User: A lysine on one of the target's loops sits between a tyrosine and a leucine, within reach of a nanobody. The target is a (2Fe-2S)-binding protein from unclassified Synechococcales.

Target: MPTIKFVNEDKQVVAADGANLRFKALENGVDIYKLMGKLTNCGGYGQCATCLVEVTEGLENLSPKTAFEERKLKRKPENYRLACQALVNGPVSIKTKPGG

Starting nanobody: QVQLQESGGGLVQAGGSLRLSCAAAGRTSSIAEDGWFRQAPGKEREFVGTMIVFTGNTYYADSVKGRFIISRDNAKNTVYLQMNSLKPEDTAVYYCAADVYDYYSGGSYIYWGQGTQVTVSS

Here is the predicted structure of the unmutated complex.
């Protein structure tokens, strides 16, 4: 079963293959807000950058970027993902609030 | 899926208080985050505040900080918005939203209530 390391929170959790990254964070007390800002301009599910995270290790172990992620993150580094769009299929290390 | 219904809106004098409720039915155990939004006539819908269900942690728009408080009764699957020190500019239709995790697809979806009118008279 994949392990998710939340670097800033110093937490390590075990998730089933295909687990939603944001939901596993929330279940384990790692807050990643989604319902903030101008949601009506986000087009709903996964279209605003409010759940942005940096993948510090194991980027290849996440599901491919969705079309919405490709559009929203086109000016961000390759290792940035939207947590609500990413499924975990292997070991990964995650930094919340990237860029500080 | 989740159905949301707001209640508690109405007419109130400036300086007064109102408590809005948002009752959830359906797959409520999968609600990850509850939010409140509002829309005044001729304006875009704006963010009011949000709560992470697991932690109870909240985040508010600057315009309502210190006056509005989100709380949740998990047994009733109901989220509340306590609105204090109300101003005429708080007049709007208030909407609740819920971000619901879908274990089948592995994704999440935002569901919206139909809204409740709050009118603050001077």

How do they meet?

Reply: That lysine is the target's Lys34. It and Arg22, from a nearby helix, form salt bridges with the binder's Asp99, while the binder's Glu33 also pairs with Arg22. Framework residues cover the target's Leu35, CDR2 lies against its Leu26, Asp31 and Tyr33, and CDR3 reaches its Phe23. Numbering is sequential along each chain, with no antibody scheme. Every structure and effect on binding here is a model's plausible estimate, not a measurement.

User: What does Y103F+S108G do in CDR3?

Reply: Computed binding stays about level, so the starting design remains the parent, the one each variant is built on and compared with. The binder's Tyr103 rests against the target's Phe23, whereas phenylalanine finds no steady partner. Glycine gives up Ser108's hydrogen bond to the target's Lys34. Both contacts seem dispensable here.

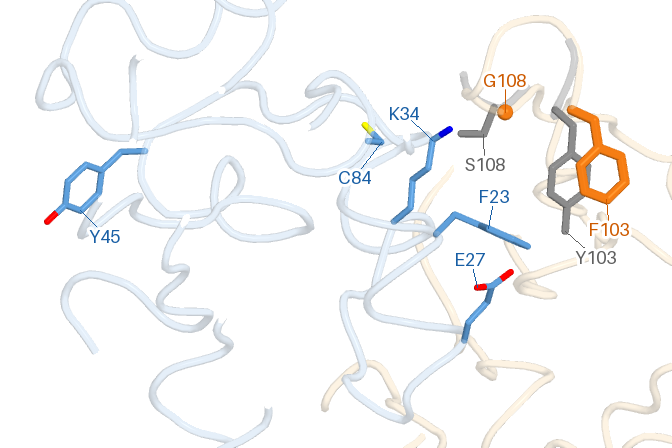
Y103F+S108G near the target's Phe23 and Lys34, with old side chains gray, new ones orange and target residues blue. Each close-up shows one of several predicted models, with close polar atoms joined by dashes; the text follows the consensus of the predictions, so the two can differ.

User: And T55S+S108E?

Reply: This variant is predicted to stabilize the complex and becomes the parent. In CDR2, Ser55 keeps threonine's hydrogen bond to the target's Asp31 but stops touching Gly29. Glu108 replaces a hydrogen bond to the target's Lys34 with salt bridges to both Lys34 and Arg22, and also meets Cys84. An acid between two positive groups is the likelier source of the gain, though the changes come together.

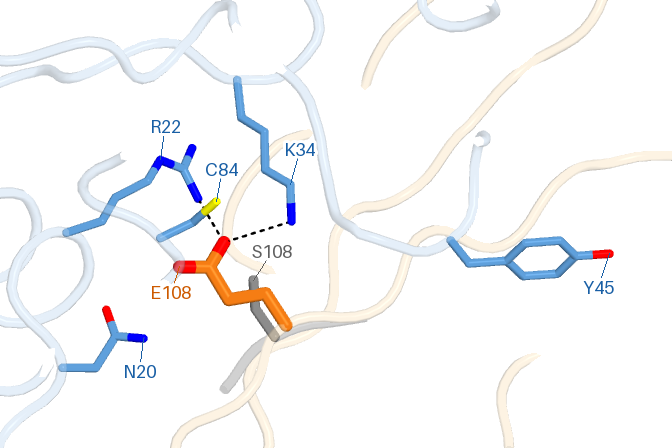
S108E with the target's Arg22, Lys34 and Cys84.

User: What about G35L, in CDR1?

Reply: Computed binding goes down sharply, and the change is dropped. The binder's Gly35 only grazes the target's Leu35, and with leucine in its place the model cannot settle on a pose. There is probably no room for a bulky side chain.

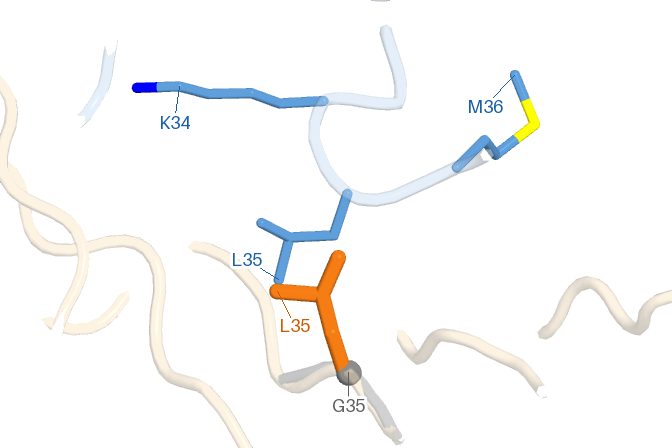
G35L laid onto the parent's pose, beside the target's Lys34, Leu35 and Met36.

User: How does D99Q fare in CDR3?

Reply: It is predicted to destabilize the complex severely, so Asp99 stays. The aspartate bridges the target's Arg22 and Lys34 and lies against Leu35. Glutamine is longer and neutral, unable to form either salt bridge. No reliable pose emerges, so blaming the lost charge is an inference.

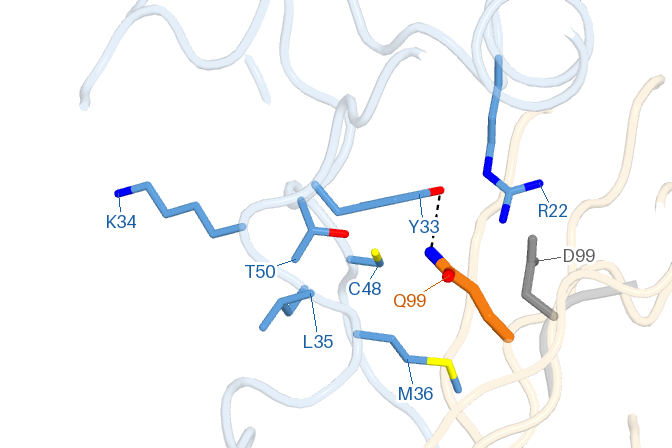
D99Q with the target's Arg22, Lys34 and Leu35.

User: What happens with G106K, in the same loop?

Reply: Computed binding goes up, and Lys106 joins the parent. Both glycine and lysine hydrogen-bond through their backbone to the target's Asn20, so the contacts don't explain the gain. Lysine might restrict the loop's flexibility or favor the target's nearby Asp17, but no salt bridge appears.

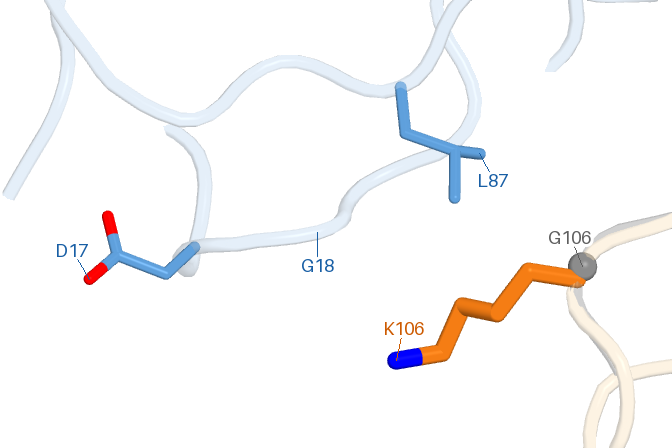
G106K near the target's Asp17, Gly18 and Leu87.

User: And E108A?

Reply: The change is predicted to destabilize the complex and is not kept. Alanine hardly reaches the target's Lys34, losing both salt bridges and the Cys84 contact. Elsewhere, the binder's Glu44 loses a salt bridge to the target's Lys38, while its Thr50 picks up Met36. This single change supports the idea that Glu108 contributes in its own right.

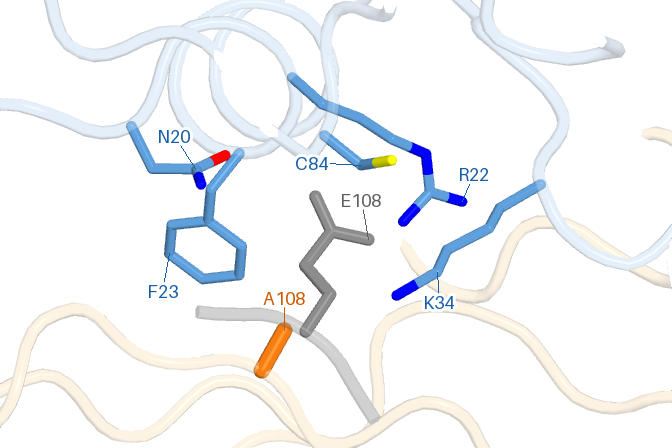
E108A with the target's Arg22, Lys34 and Cys84.

User: What does E33T do in CDR1?

Reply: Computed binding goes down steeply, so the parent stands. The binder's Glu33 pairs with the target's Arg22, lies along Tyr33, Lys34 and Leu35, and hydrogen-bonds to the backbone of the last two. Short, neutral threonine presumably cannot do all this, and the variant has no dependable pose.

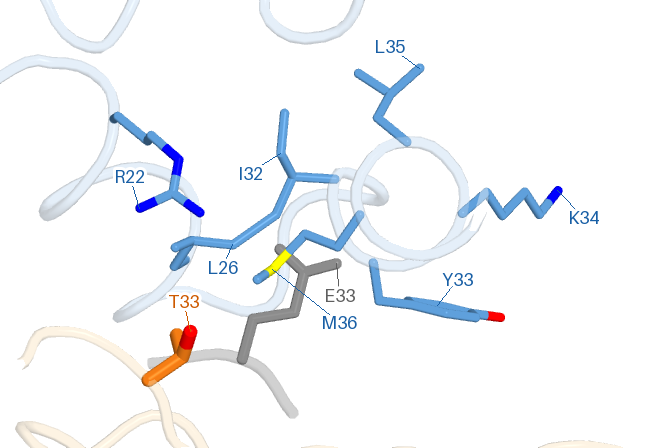
E33T with the target's Arg22, Tyr33, Lys34 and Leu35.

User: Next door, what about A32L?

Reply: Leucine is predicted to stabilize the complex and is carried forward. The binder's Ala32 touches only the target's Phe23, whereas Leu32 also reaches Leu26. Covering more of this hydrophobic helix face plausibly outweighs a contact lost between the binder's Phe37 and the target's Leu39.

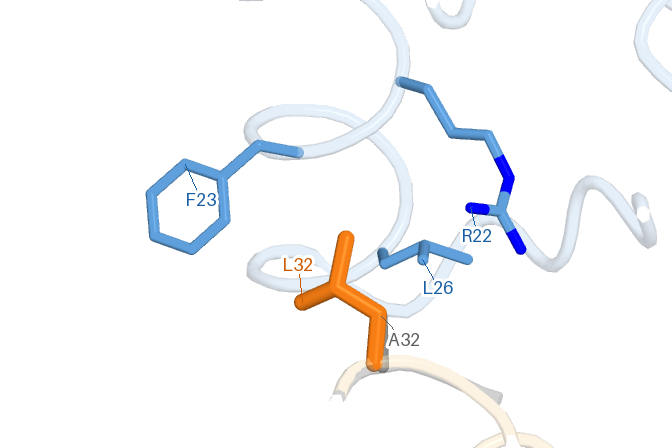
A32L with the target's Arg22, Phe23 and Leu26.

User: How does F54H+D99Q compare?

Reply: Computed binding goes down a long way, and neither change is kept. In CDR2, Phe54 covers the target's Phe23, Leu26 and Glu27; histidine retains only Leu26, adding a hydrogen bond to its backbone. Gln99 still touches the target's Lys34 and Leu35 but forms no salt bridges, and the binder's Ile110 loses Lys34. D99Q alone already carries a large penalty, so histidine's share is unclear.

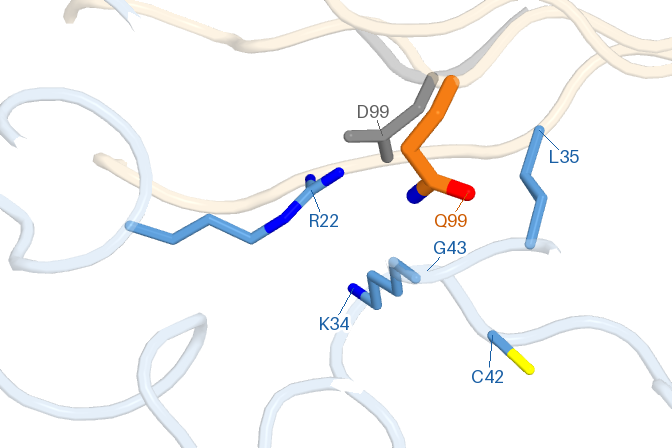
D99Q with the target's Arg22, Lys34 and Leu35.

User: And K106G+E108S?

Reply: Restoring these starting residues is predicted to destabilize the complex, leaving the parent unchanged. Gly106 keeps the backbone bond to the target's Asn20. Ser108 hydrogen-bonds to the target's Lys34, but the salt bridges and the Cys84 contact disappear. Neutral bonds may be a poor substitute for charge pairing, though either change could contribute.

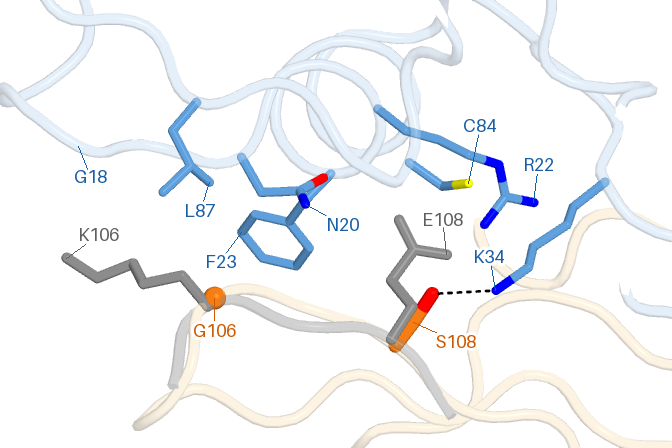
K106G+E108S with the target's Asn20, Arg22, Lys34 and Cys84.

User: What about Y59N, in CDR2?

Reply: Computed binding barely moves, and the parent keeps Tyr59. Asparagine touches the target's Tyr33 and Met36 just as tyrosine does, suggesting that an aromatic ring is optional here.

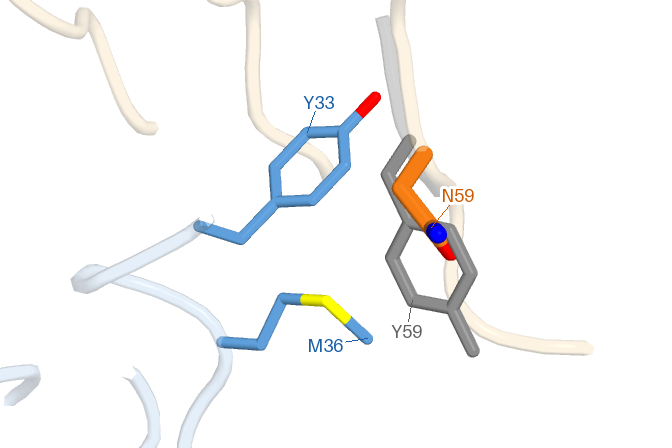
Y59N with the target's Tyr33 and Met36.

User: What does K106G do alone?

Reply: Computed binding goes down, so Lys106 remains. The backbone bond to the target's Asn20 persists, and the binder's Trp112 even gains a contact with the target's Leu39. The preference for lysine holds in both directions, still unexplained by the contacts.

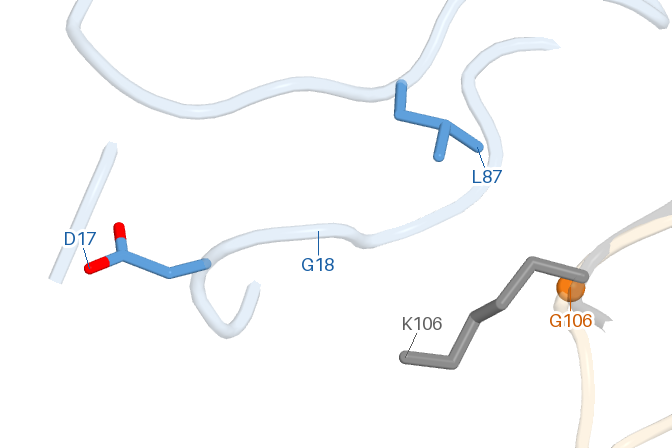
K106G near the target's Asp17, Gly18 and Leu87.

User: How about Y101Q+E108Y, both in CDR3?

Reply: Together they are predicted to destabilize the complex and are set aside. Tyr101 lies against the target's Asn20 and Phe23, while glutamine only brushes Phe23. Tyr108 takes up those two partners but forfeits glutamate's salt bridges. The binder's Tyr103 also loses Phe23, and its Lys106 loses Asn20. The cost cannot be assigned to one change.

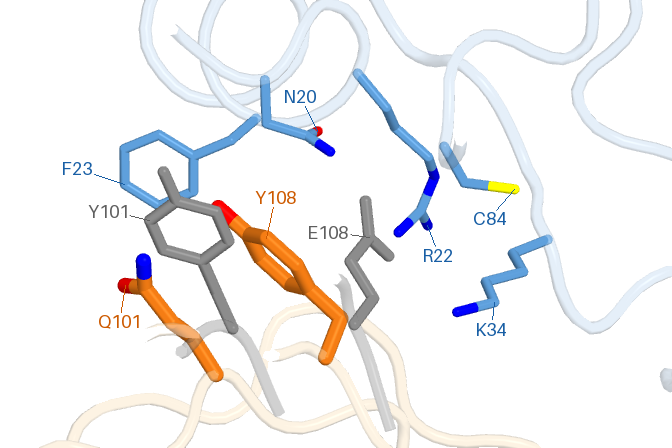
Y101Q+E108Y with the target's Asn20, Arg22, Phe23 and Lys34.

User: And L32I+A97P?

Reply: Computed binding is essentially unchanged, so the parent stays. Ile32 covers the target's Phe23 and Leu26 as leucine does. At the base of CDR3, Pro97 scarcely touches the target's Leu35, like alanine, and the binder's Phe37 regains Leu39. Both changes preserve nonpolar character, which may explain the tolerance.

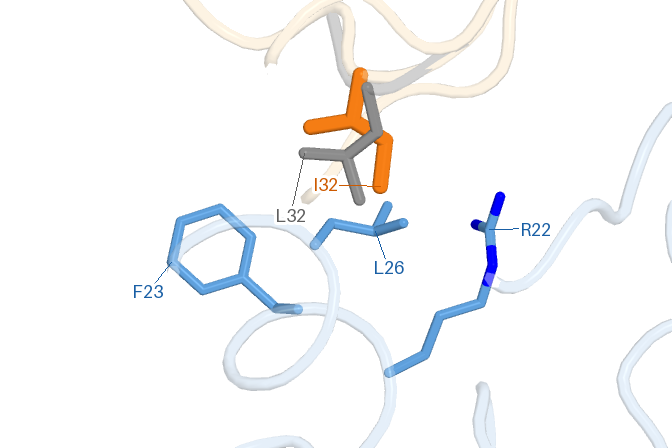
L32I with the target's Arg22, Phe23 and Leu26.

User: What happens with I52G, in CDR2?

Reply: It is predicted to destabilize the complex strongly and is discarded. Ile52 nestles among the target's Leu26, Asp31 and Tyr33, while glycine keeps only a faint touch on Tyr33. New hydrogen bonds, from the binder's Asn57 to the target's Tyr33 and from its Lys106 to the target's Gly18, apparently cannot make up for the gap.

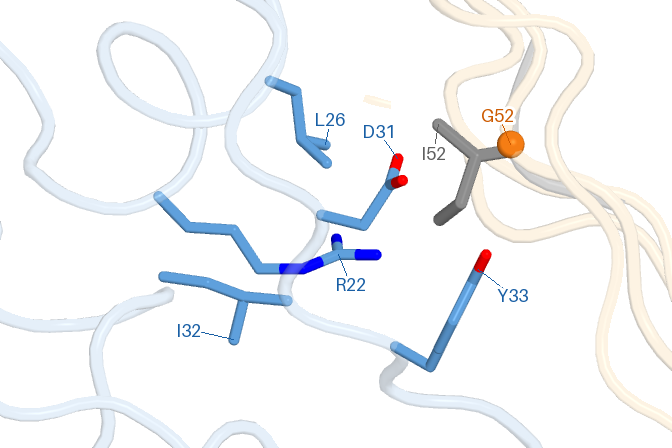
I52G with the target's Leu26, Asp31 and Tyr33.

User: What about Y59L?

Reply: It is predicted to leave the complex about as stable, and Tyr59 is retained. Leucine meets the same target residues, Tyr33 and Met36. With aromatic, amide and aliphatic side chains faring alike, this position looks permissive.

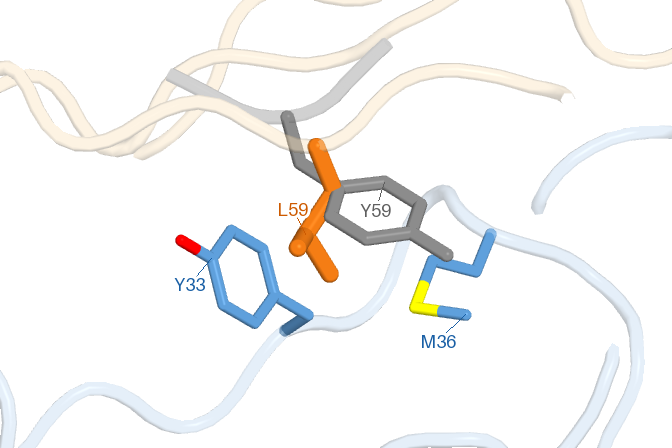
Y59L with the target's Tyr33 and Met36.

User: How does E33T behave now that the parent has Leu32?

Reply: Again computed binding goes down heavily, and Glu33 stays. This time there is a pose: threonine hardly reaches the target's Arg22, and glutamate's salt bridge and hydrogen bonds to the loop backbone are gone. The binder's Ile110 loses the target's Lys34, while its Tyr59 gains a hydrogen bond to Asp31. Glutamate's reach and charge probably both matter.

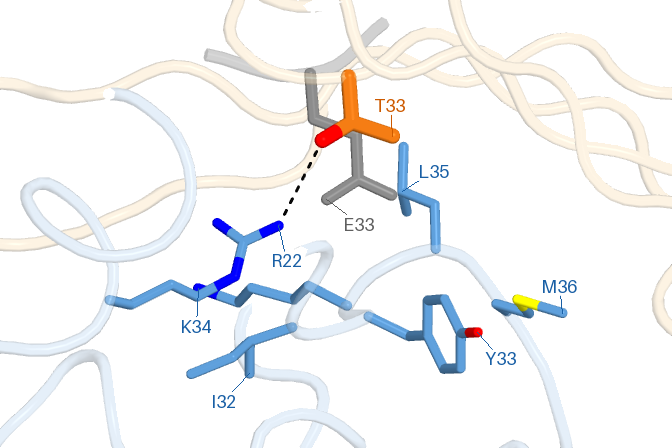
E33T with the target's Arg22, Tyr33, Lys34 and Leu35.

User: And A97D?

Reply: Aspartate is predicted to destabilize the complex greatly and is not adopted. Where Ala97 just skims the target's Leu35, Asp97 forms a salt bridge with Lys34, but the pose shifts. The binder's Glu33 and Phe37 both lose the target's Leu35, including Glu33's bond to its backbone, while Tyr59 gains Asp31. The new charge pair seems to come at the expense of the fit around Leu35.

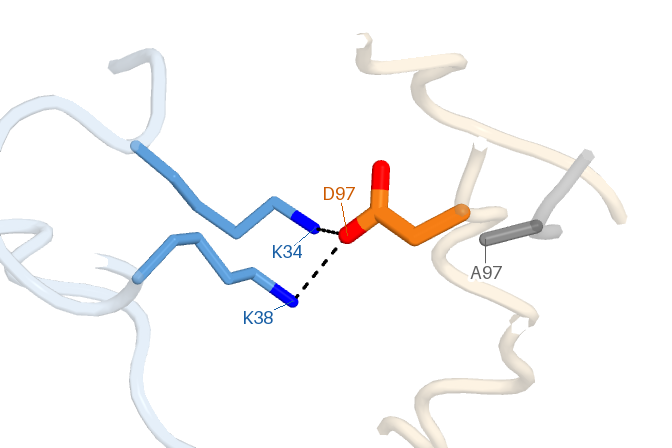
A97D with the target's Lys34 and Lys38.

User: Which design comes out best overall?

Reply: The parent carrying A32L+T55S+G106K+S108E. Its computed binding is far above the starting design's, and its interface is predicted with confidence.

Final nanobody: QVQLQESGGGLVQAGGSLRLSCAAAGRTSSILEDGWFRQAPGKEREFVGTMIVFSGNTYYADSVKGRFIISRDNAKNTVYLQMNSLKPEDTAVYYCAADVYDYYSKGEYIYWGQGTQVTVSS

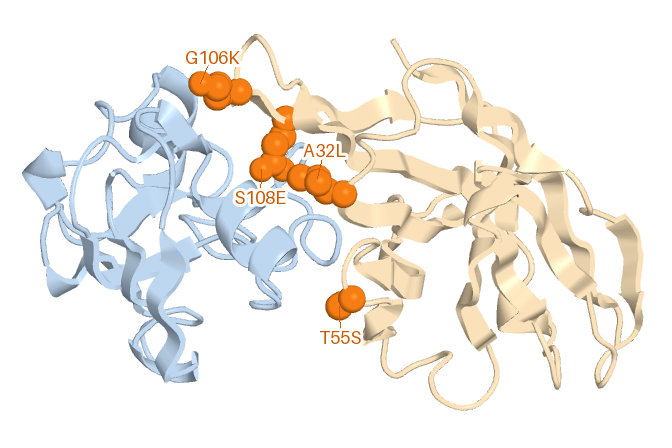
The whole final complex, with the target pale blue, the binder pale orange and side chains that differ from the start as orange spheres.

User: So what does this target want from a binder?

Reply: The predictions favor well-placed acids around the target's Arg22 and Lys34: the binder's Glu33, Asp99 and Glu108, with Glu33 also gripping the loop backbone. They favor hydrophobic bulk against the target's Phe23, Leu26 and Tyr33, supplied by leucine or perhaps isoleucine at binder position 32 and by Ile52. The binder's Phe54 and Tyr101 add aromatic cover, and its Phe37, Phe47 and Ile110 surround the target's Leu35, though none is varied alone. Lysine is preferred to glycine at binder position 106 for unclear reasons, while position 59 leaves room for choice.

In the binder, the predictions argue against neutralizing any of the three acids, removing the side chain at 52, putting bulk at 35, or adding an acid at 97, where an extra salt bridge comes with a poorer hold on the target's Leu35.